Engineer: The target is a BACK domain-containing protein from Eubacteriales, possibly a single domain of it: MSLMDLKCQESIYITEECCYNDNDAERLLLGKDYHRRYLVYLFFDLPPYAYIRSLKEARIILFKLPQVKQNDINLKKQCVRYSVGALLNFFSIYSCNCSPTFIDSNQIVTFQDEYCCSYTEIDITHIVKTWIEEKIENKGVLLYGNENAPLIIYASNRYKIQGMQPRLRLIYEDQCVCKPLSSVPCTIIVK

The starting design is a minibinder: GLFEELKKLVENWDEEKIREFLRRVKREYGKEAVDQLFDEVDKSDIPDDKKSKLFIVMYDIMQE

Co-folded model of the target and the binder:
Amino acid sequence: MSLMDLKCQESIYITEECCYNDNDAERLLLGKDYHRRYLVYLFFDLPPYAYIRSLKEARIILFKLPQVKQNDINLKKQCVRYSVGALLNFFSIYSCNCSPTFIDSNQIVTFQDEYCCSYTEIDITHIVKTWIEEKIENKGVLLYGNENAPLIIYASNRYKIQGMQPRLRLIYEDQCVCKPLSSVPCTIIVK
Amino acid sequence: GLFEELKKLVENWDEEKIREFLRRVKREYGKEAVDQLFDEVDKSDIPDDKKSKLFIVMYDIMQE
């Protein structure tokens, strides 16, 4: 088994009205506070698919930042749901194409957040497999919560501590010796 | 405490000793104790470059 951590190429949070705050580039807001719902766009550039054809697991890892708790756990009885979906259209902060309606309804995965944990792990193995099989193009993913999902604040790909930045961890079966891509101009983080 | 012991190991960065220490913490006190160290590291005055390497290592230990 081989393991690769990919750096997040783009990470942005927006309101459900598609408003972007360029003065807050170090954070990602996901879910609902008292006033607004927030969504998160993530893009991970993948290595050539021939190297990861044998994919076993793909996980997004997001590290939480300190925040004021907004929910009383003992009083909350509503269903909380977080989701991630593969985007069908290119993300753009300049056109309101960033709502959940622009995701593939067949490539939506729910995930849970452990309230006491310092990070969230999101299993997107099925989404990455659809990209590798070229059933849909990799245009990134959109993370969102339902109306009851409390706010979570994560470090973005511009956060000052690089080790806390978003990662996509790939686990795959290595049938050949992997060689570095010497001619590829894109940014790829290899462990 | 556990954080002060970790901080001493980080000062003279010895990755193998840091991994051994974190494995011992996880084994003796559980995942919750290692998770609490994430928060203490984030809040500390450890230089950002060492924090970055430490977060990578600590996450890996959580997965073992």

Analyst: Every structure and binding outcome here is predicted, and none is measured.

Engineer: The first mutant changes binder Asp35 to Ile, Asp42 to Val and Lys51 to Arg. How does it compare with the starting design, our reference?

Analyst: Predicted affinity falls sharply, with no reliable placement on the target. In the reference, Asp35 on the binder's third helix hydrogen-bonds to target Ser118 and rests against Cys117, while Asp42 touches target Met164 and Lys51 touches Ile161. Ile has no polar side chain to bond with Ser118, a plausible cost, though any of the mutations could contribute.

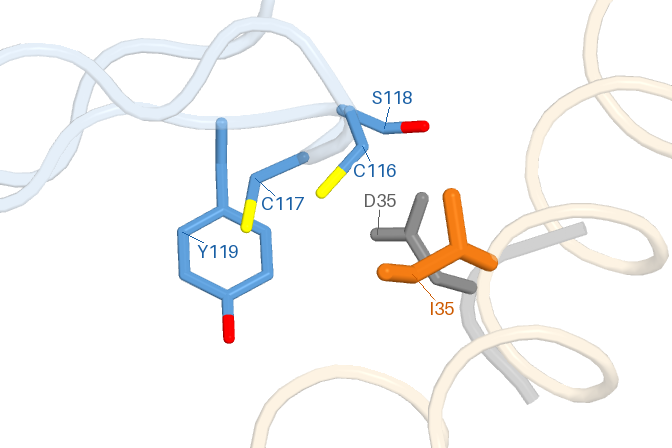
Asp35 to Ile near target Cys117 and Ser118, with the old side chain gray, the new one orange and target residues blue. These views use one predicted model apiece and draw its polar contacts as dashes; the text follows the consensus of the predictions, so the two can differ.

Engineer: What about Ser52 to Asp, Ile56 to Lys and Gln63 to Glu, all on the fourth helix?

Analyst: Again predicted affinity falls steeply, and the binding mode is uncertain. Ser52 normally hydrogen-bonds to the backbone of target Gly163, Ile56 lies against that glycine, and Gln63 bonds to target Arg59. Charges pressed against Gly163 may be hard to accommodate, but their effects cannot be separated.

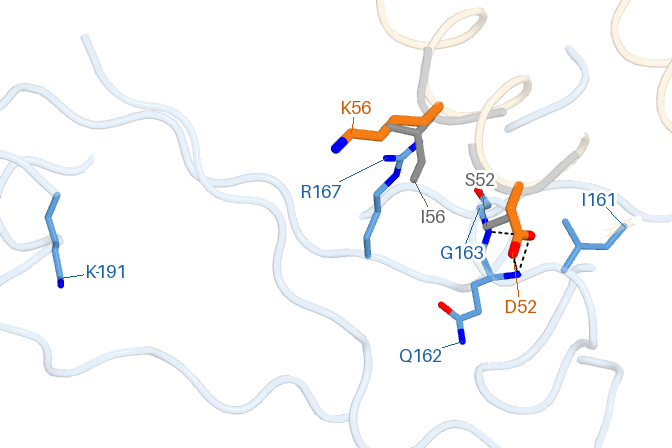
Ser52 to Asp and Ile56 to Lys near target Ile161, Gln162 and Gly163.

Engineer: And Gln63 to Met alone?

Analyst: That is enough for a large fall in predicted affinity, leaving no dependable model of the complex. Met is similar in length to Gln but lacks the amide that bonds to target Arg59, suggesting this position needs a polar partner for the arginine.

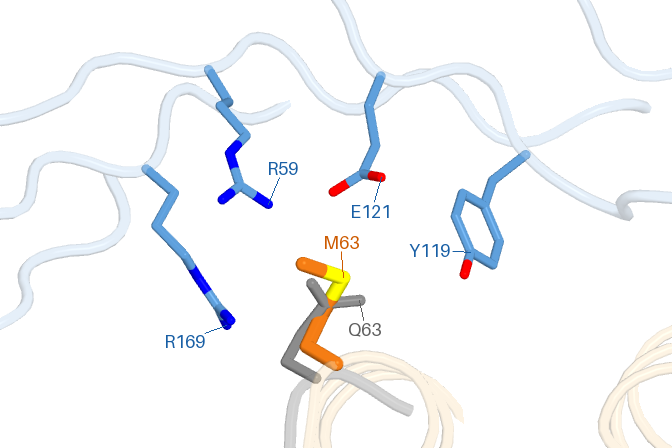
Gln63 to Met beside target Arg59, Glu121 and Arg169.

Engineer: How does Asp35 to Leu with Met62 to Leu fare?

Analyst: Predicted affinity falls a long way, and the mutant finds no convincing position. Leu35 cannot supply the side-chain hydrogen bonds Asp makes to target Ser118, and branched Leu62 may fit target Tyr119 differently from flexible Met. Either could matter.

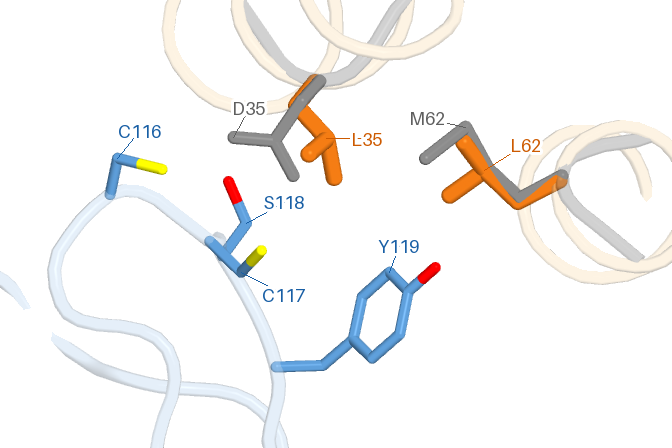
Asp35 to Leu and Met62 to Leu, overlaid on the reference pose near target Ser118 and Tyr119.

Engineer: Next come Phe38 to Leu, Ile56 to Met and Asp60 to Glu.

Analyst: The fall in predicted affinity is severe, and the docking is unresolved. In the reference, Phe38 sits against target Phe63, Ser118 and Tyr119, Ile56 meets Gly163, and Asp60 forms a salt bridge with target Arg169. Each mutation preserves general chemistry, so shape or reach may be the problem.

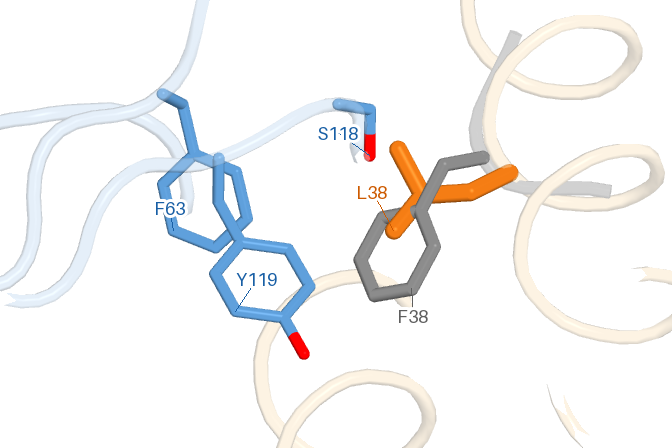
Phe38 to Leu beside target Phe63, Ser118 and Tyr119.

Engineer: What happens with Asp48 to Glu and Asp60 to Asn?

Analyst: Predicted affinity falls, though less drastically. Asp48 only grazes target Lys160 and Ile161, whereas the longer Glu settles against Lys160, and binder Asp42 gains contact with target Pro66. But neutral Asn60 makes just a hydrogen bond to target Arg169 in place of the salt bridge. The lost charge pairing may outweigh the added packing.

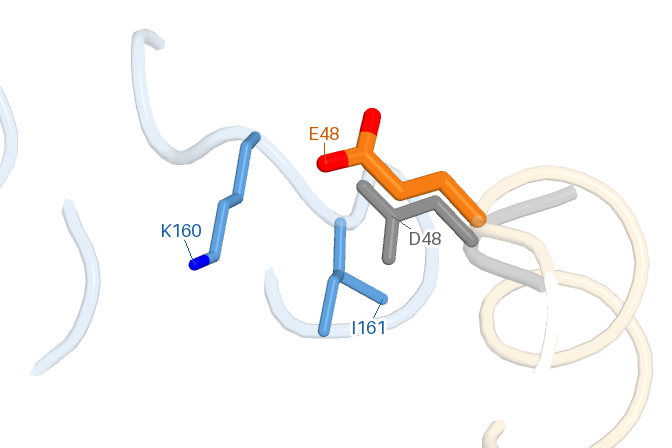
Asp48 to Glu near target Lys160 and Ile161.

Engineer: And Asp42 to Ala together with Lys50 to Leu?

Analyst: Predicted affinity rises, so this mutant becomes the reference. Ala42 gives up the contact with target Met164 and only brushes Pro66, while neighbouring binder Lys43 now rests on Pro66. Position 50 has no lasting target contact either way. Removing a carboxylate from a nonpolar patch may help, although an indirect effect of Leu50 is also possible.

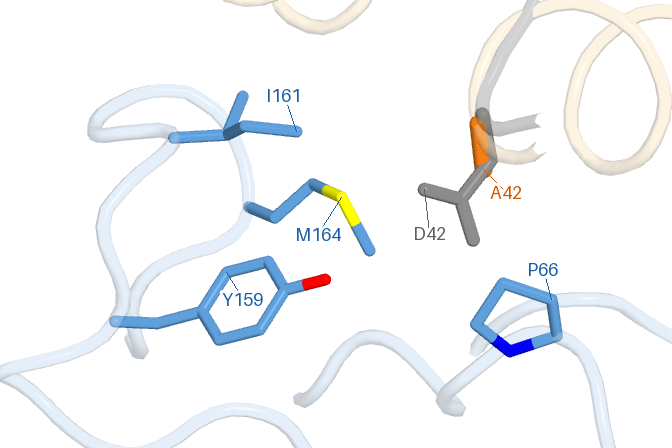
Asp42 to Ala near target Pro66 and Met164.

Engineer: On that new reference, what do Asp48 to Asn and Gln63 to Met do?

Analyst: They make predicted affinity fall sharply. Asn48 touches target Ile161 just as Asp does in this reference. Met63 lies against target Glu121, and the hydrogen bond to Arg59 is gone. Since Met63 was also costly alone, it is the likelier cause.

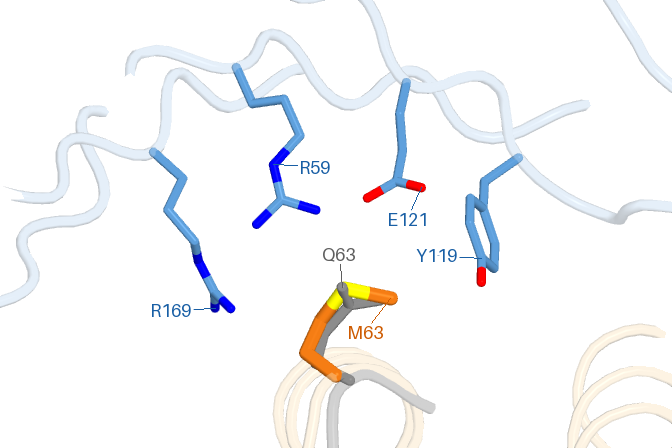
Gln63 to Met among target Arg59, Tyr119, Glu121 and Arg169.

Engineer: What about Tyr59 to Val, on the binder's fourth helix?

Analyst: Predicted affinity falls heavily, with no credible bound arrangement. Binder Tyr59 spreads across the target's strands, touching Ile61, Phe63, Tyr119 and Arg169 and hydrogen-bonding to Arg59 and Glu121. Val is presumably too short to cover that surface, and it has no hydroxyl.

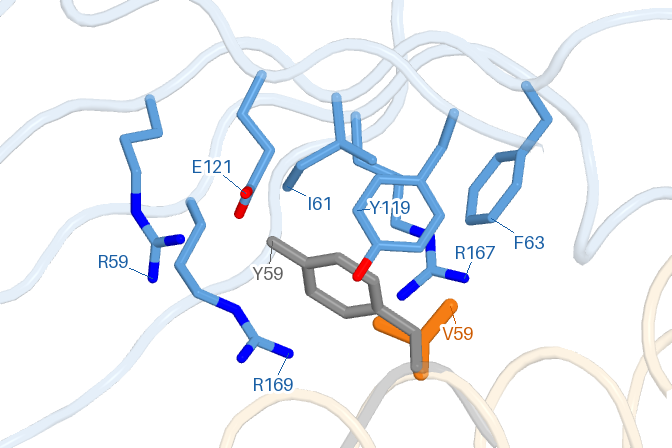
Tyr59 to Val, overlaid on the reference pose near target Arg59, Ile61, Phe63 and Glu121.

Engineer: The next mutant pairs Asp39 to Tyr with Phe55 to Ser.

Analyst: Here too predicted affinity falls far. Tyr39 makes more contact than Asp, packing against target Cys117 and Ser118 and bonding to the Cys117 backbone. However, Ser55 retains only target Gly163, losing Phe63 and Met164. Binder Phe38 trades target Tyr119 for Met164, and Asp35 loses its backbone bond to Ser118. The new contacts probably cannot compensate for a hollowed hydrophobic centre.

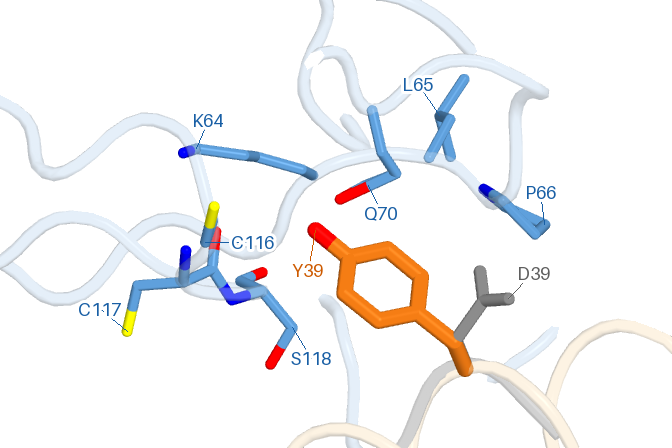
Asp39 to Tyr near target Pro66, Cys117 and Ser118.

Engineer: How about Asp35 to Asn, Phe55 to Ala and Tyr59 to Met?

Analyst: A large fall in predicted affinity follows. Asn35 keeps its backbone bond to target Ser118 but loses the side-chain bonds. Ala55 no longer reaches target Phe63 or Met164. Met59 still covers target Ile61, Phe63 and Tyr119 but cannot bond to Arg59 and Glu121. Binder Asp39 gains a bond to Ser118, apparently too little to offset these losses.

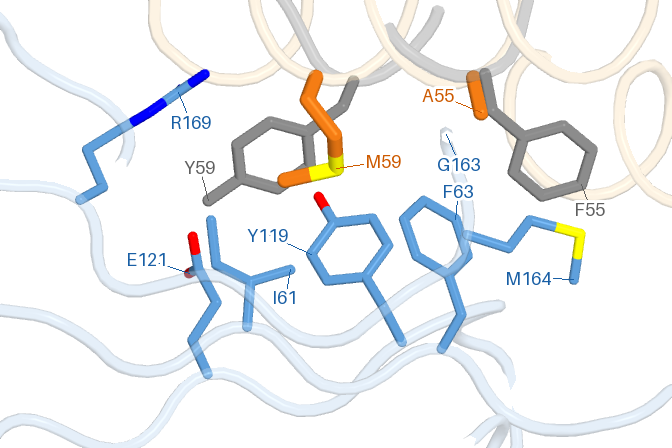
Tyr59 to Met and Phe55 to Ala near target Ile61, Phe63, Tyr119 and Met164.

Engineer: And Phe38 to Met, Phe55 to Ala and Asp60 to His?

Analyst: Predicted affinity falls steeply, and no trustworthy complex emerges. Both binder rings that meet target Phe63 are replaced, as is the acid paired with Arg169. Ala55 and His60 plausibly cost packing and charge attraction, but the share of each mutation is unknown.

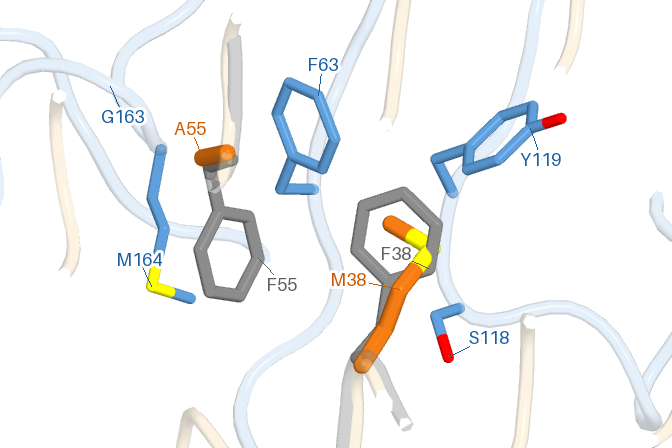
Phe55 to Ala and Phe38 to Met, overlaid on the reference pose near target Phe63, Tyr119 and Met164.

Engineer: What does Tyr59 to Gln do by itself?

Analyst: It brings a large fall in predicted affinity, with the binder's position left in doubt. Gln can hydrogen-bond, but lacks a broad ring to lay over target Ile61, Phe63 and Tyr119. Taken with Val, this suggests the site needs Tyr's combination of bulk and a polar tip.

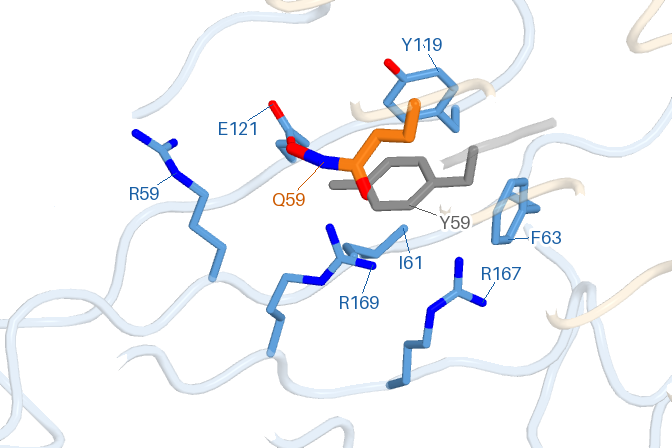
Tyr59 to Gln near target Arg59, Ile61, Phe63 and Glu121.

Engineer: Now Phe38 to Met, Ala42 to Leu and Lys43 to Ile, all on the third helix.

Analyst: Predicted affinity rises, and all three carry forward into the reference. Met38 keeps the contacts with target Phe63, Ser118 and Tyr119. Leu42 reaches both target Pro66 and Met164, while Ile43 leaves Pro66. Binder Asp39 gains a bond to Ser118, and Ile56 takes over from Phe55 against target Gly163. Leu filling a nonpolar patch is a reasonable explanation, though it is not isolated.

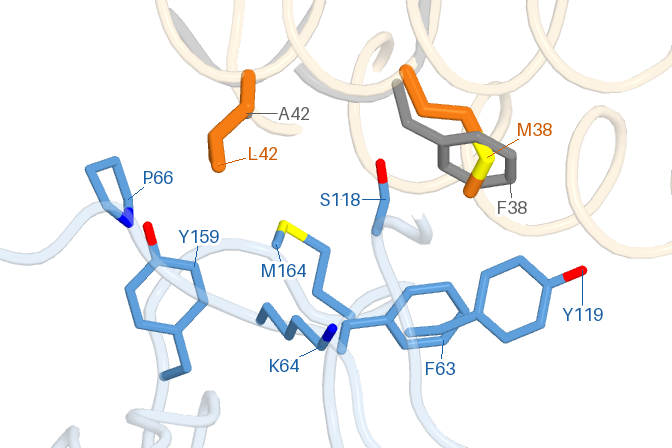
Phe38 to Met and Ala42 to Leu near target Phe63, Pro66, Tyr119 and Met164.

Engineer: What about Gln63 to Asp?

Analyst: With this mutation predicted affinity rises, giving a new reference. Gln's hydrogen bonds to target Arg59 and Tyr119 give way to salt bridges with Arg59 and Arg169. That attraction seems to outweigh having Asp63 near target Glu121 and binder Asp60 near target Asp5. The earlier Glu63 was also acidic, but its longer reach or its accompanying mutations could explain the difference.

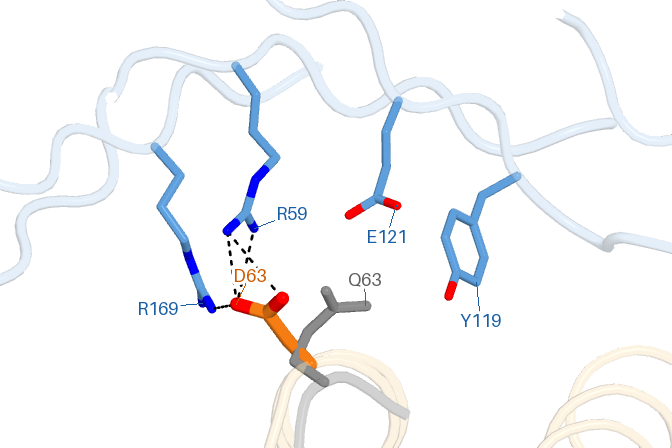
Gln63 to Asp beside target Arg59, Glu121 and Arg169.

Engineer: How do Asp35 to Asn, Asp39 to Asn and Tyr59 to Glu compare?

Analyst: Predicted affinity falls dramatically, and the binder has no well-defined placement. Both aspartates that bond to target Ser118 lose their charge. Glu59 removes the central ring and would put an acid near target Glu121. Given the other mutants at binder position 59, that may be enough alone.

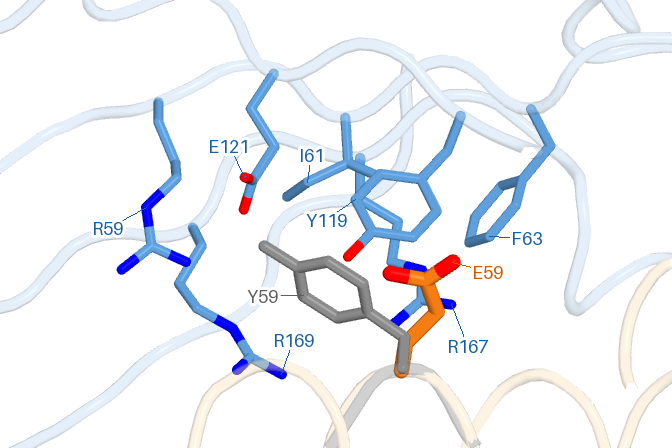
Tyr59 to Glu, overlaid on the reference pose near target Arg59, Phe63 and Glu121.

Engineer: And Leu42 to Phe with Met62 to Leu?

Analyst: Predicted affinity falls. Phe42 keeps target Pro66 and Met164 and adds Leu65, while Leu62 still touches target Tyr119. The contacts do not explain the decline, and either mutation could be responsible.

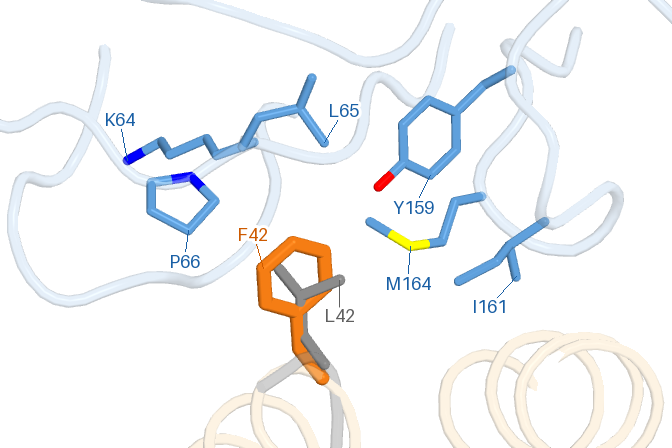
Leu42 to Phe near target Leu65, Pro66 and Met164.

Engineer: What happens with Phe55 to Met?

Analyst: There is a clear fall in predicted affinity. Met55 holds on to target Phe63 and Met164 but loses Gly163. A flexible chain probably fills this space less well than a flat ring, which also fits the steeper declines of the mutants carrying Ser or Ala here.

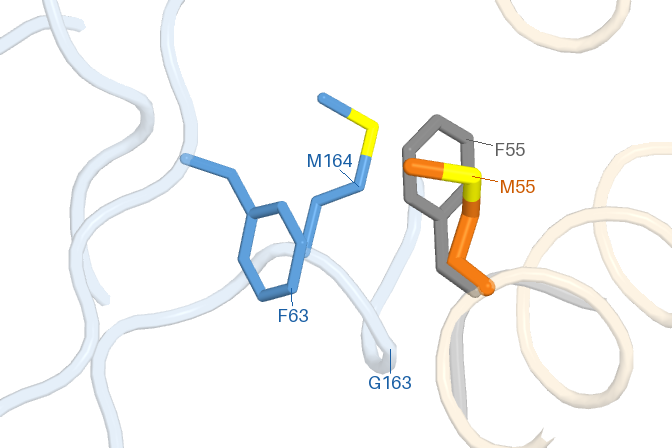
Phe55 to Met beside target Phe63, Gly163 and Met164.

Engineer: Which design is best overall?

Analyst: The one carrying Phe38 to Met, Asp42 to Leu, Lys43 to Ile, Lys50 to Leu and Gln63 to Asp. Its predicted affinity is far above the starting design's, and its interface is modelled with confidence: GLFEELKKLVENWDEEKIREFLRRVKREYGKEAVDQLMDEVLISDIPDDLKSKLFIVMYDIMDE

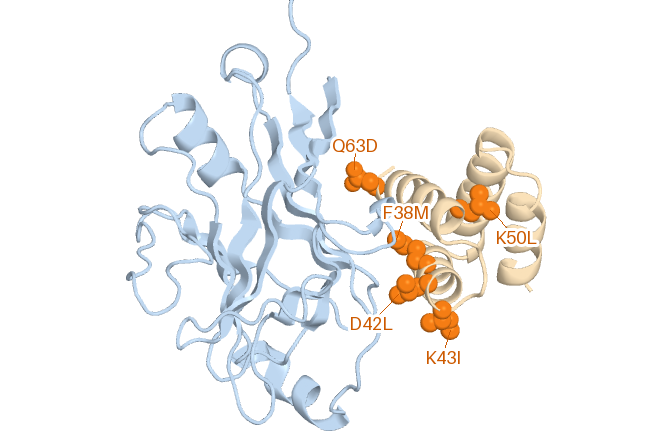
The final complex, with the target pale blue, the binder pale orange and side chains that differ from the start as orange spheres.

Engineer: So what does this target want from a binder?

Analyst: The predictions favor an aromatic centre on the fourth helix: Tyr59 covering target Ile61, Phe63 and Tyr119 while bonding to Arg59 and Glu121, and Phe55 against target Phe63, Gly163 and Met164. They also favor Asp63 facing target Arg59 and Arg169. Single mutations support all of these.

Evidence from combined mutations is less certain. It favors Asp60 beside target Arg169, Asp35 and Asp39 at Ser118, and moderately sized hydrophobic residues around the centre: Leu42 against target Pro66 and Met164, and Met38 and Met62 against Tyr119. The predictions argue against replacing the aromatics at binder positions 55 and 59, putting Met at 63 and, more tentatively, removing the acids at 35 and 60 or placing charges against target Gly163.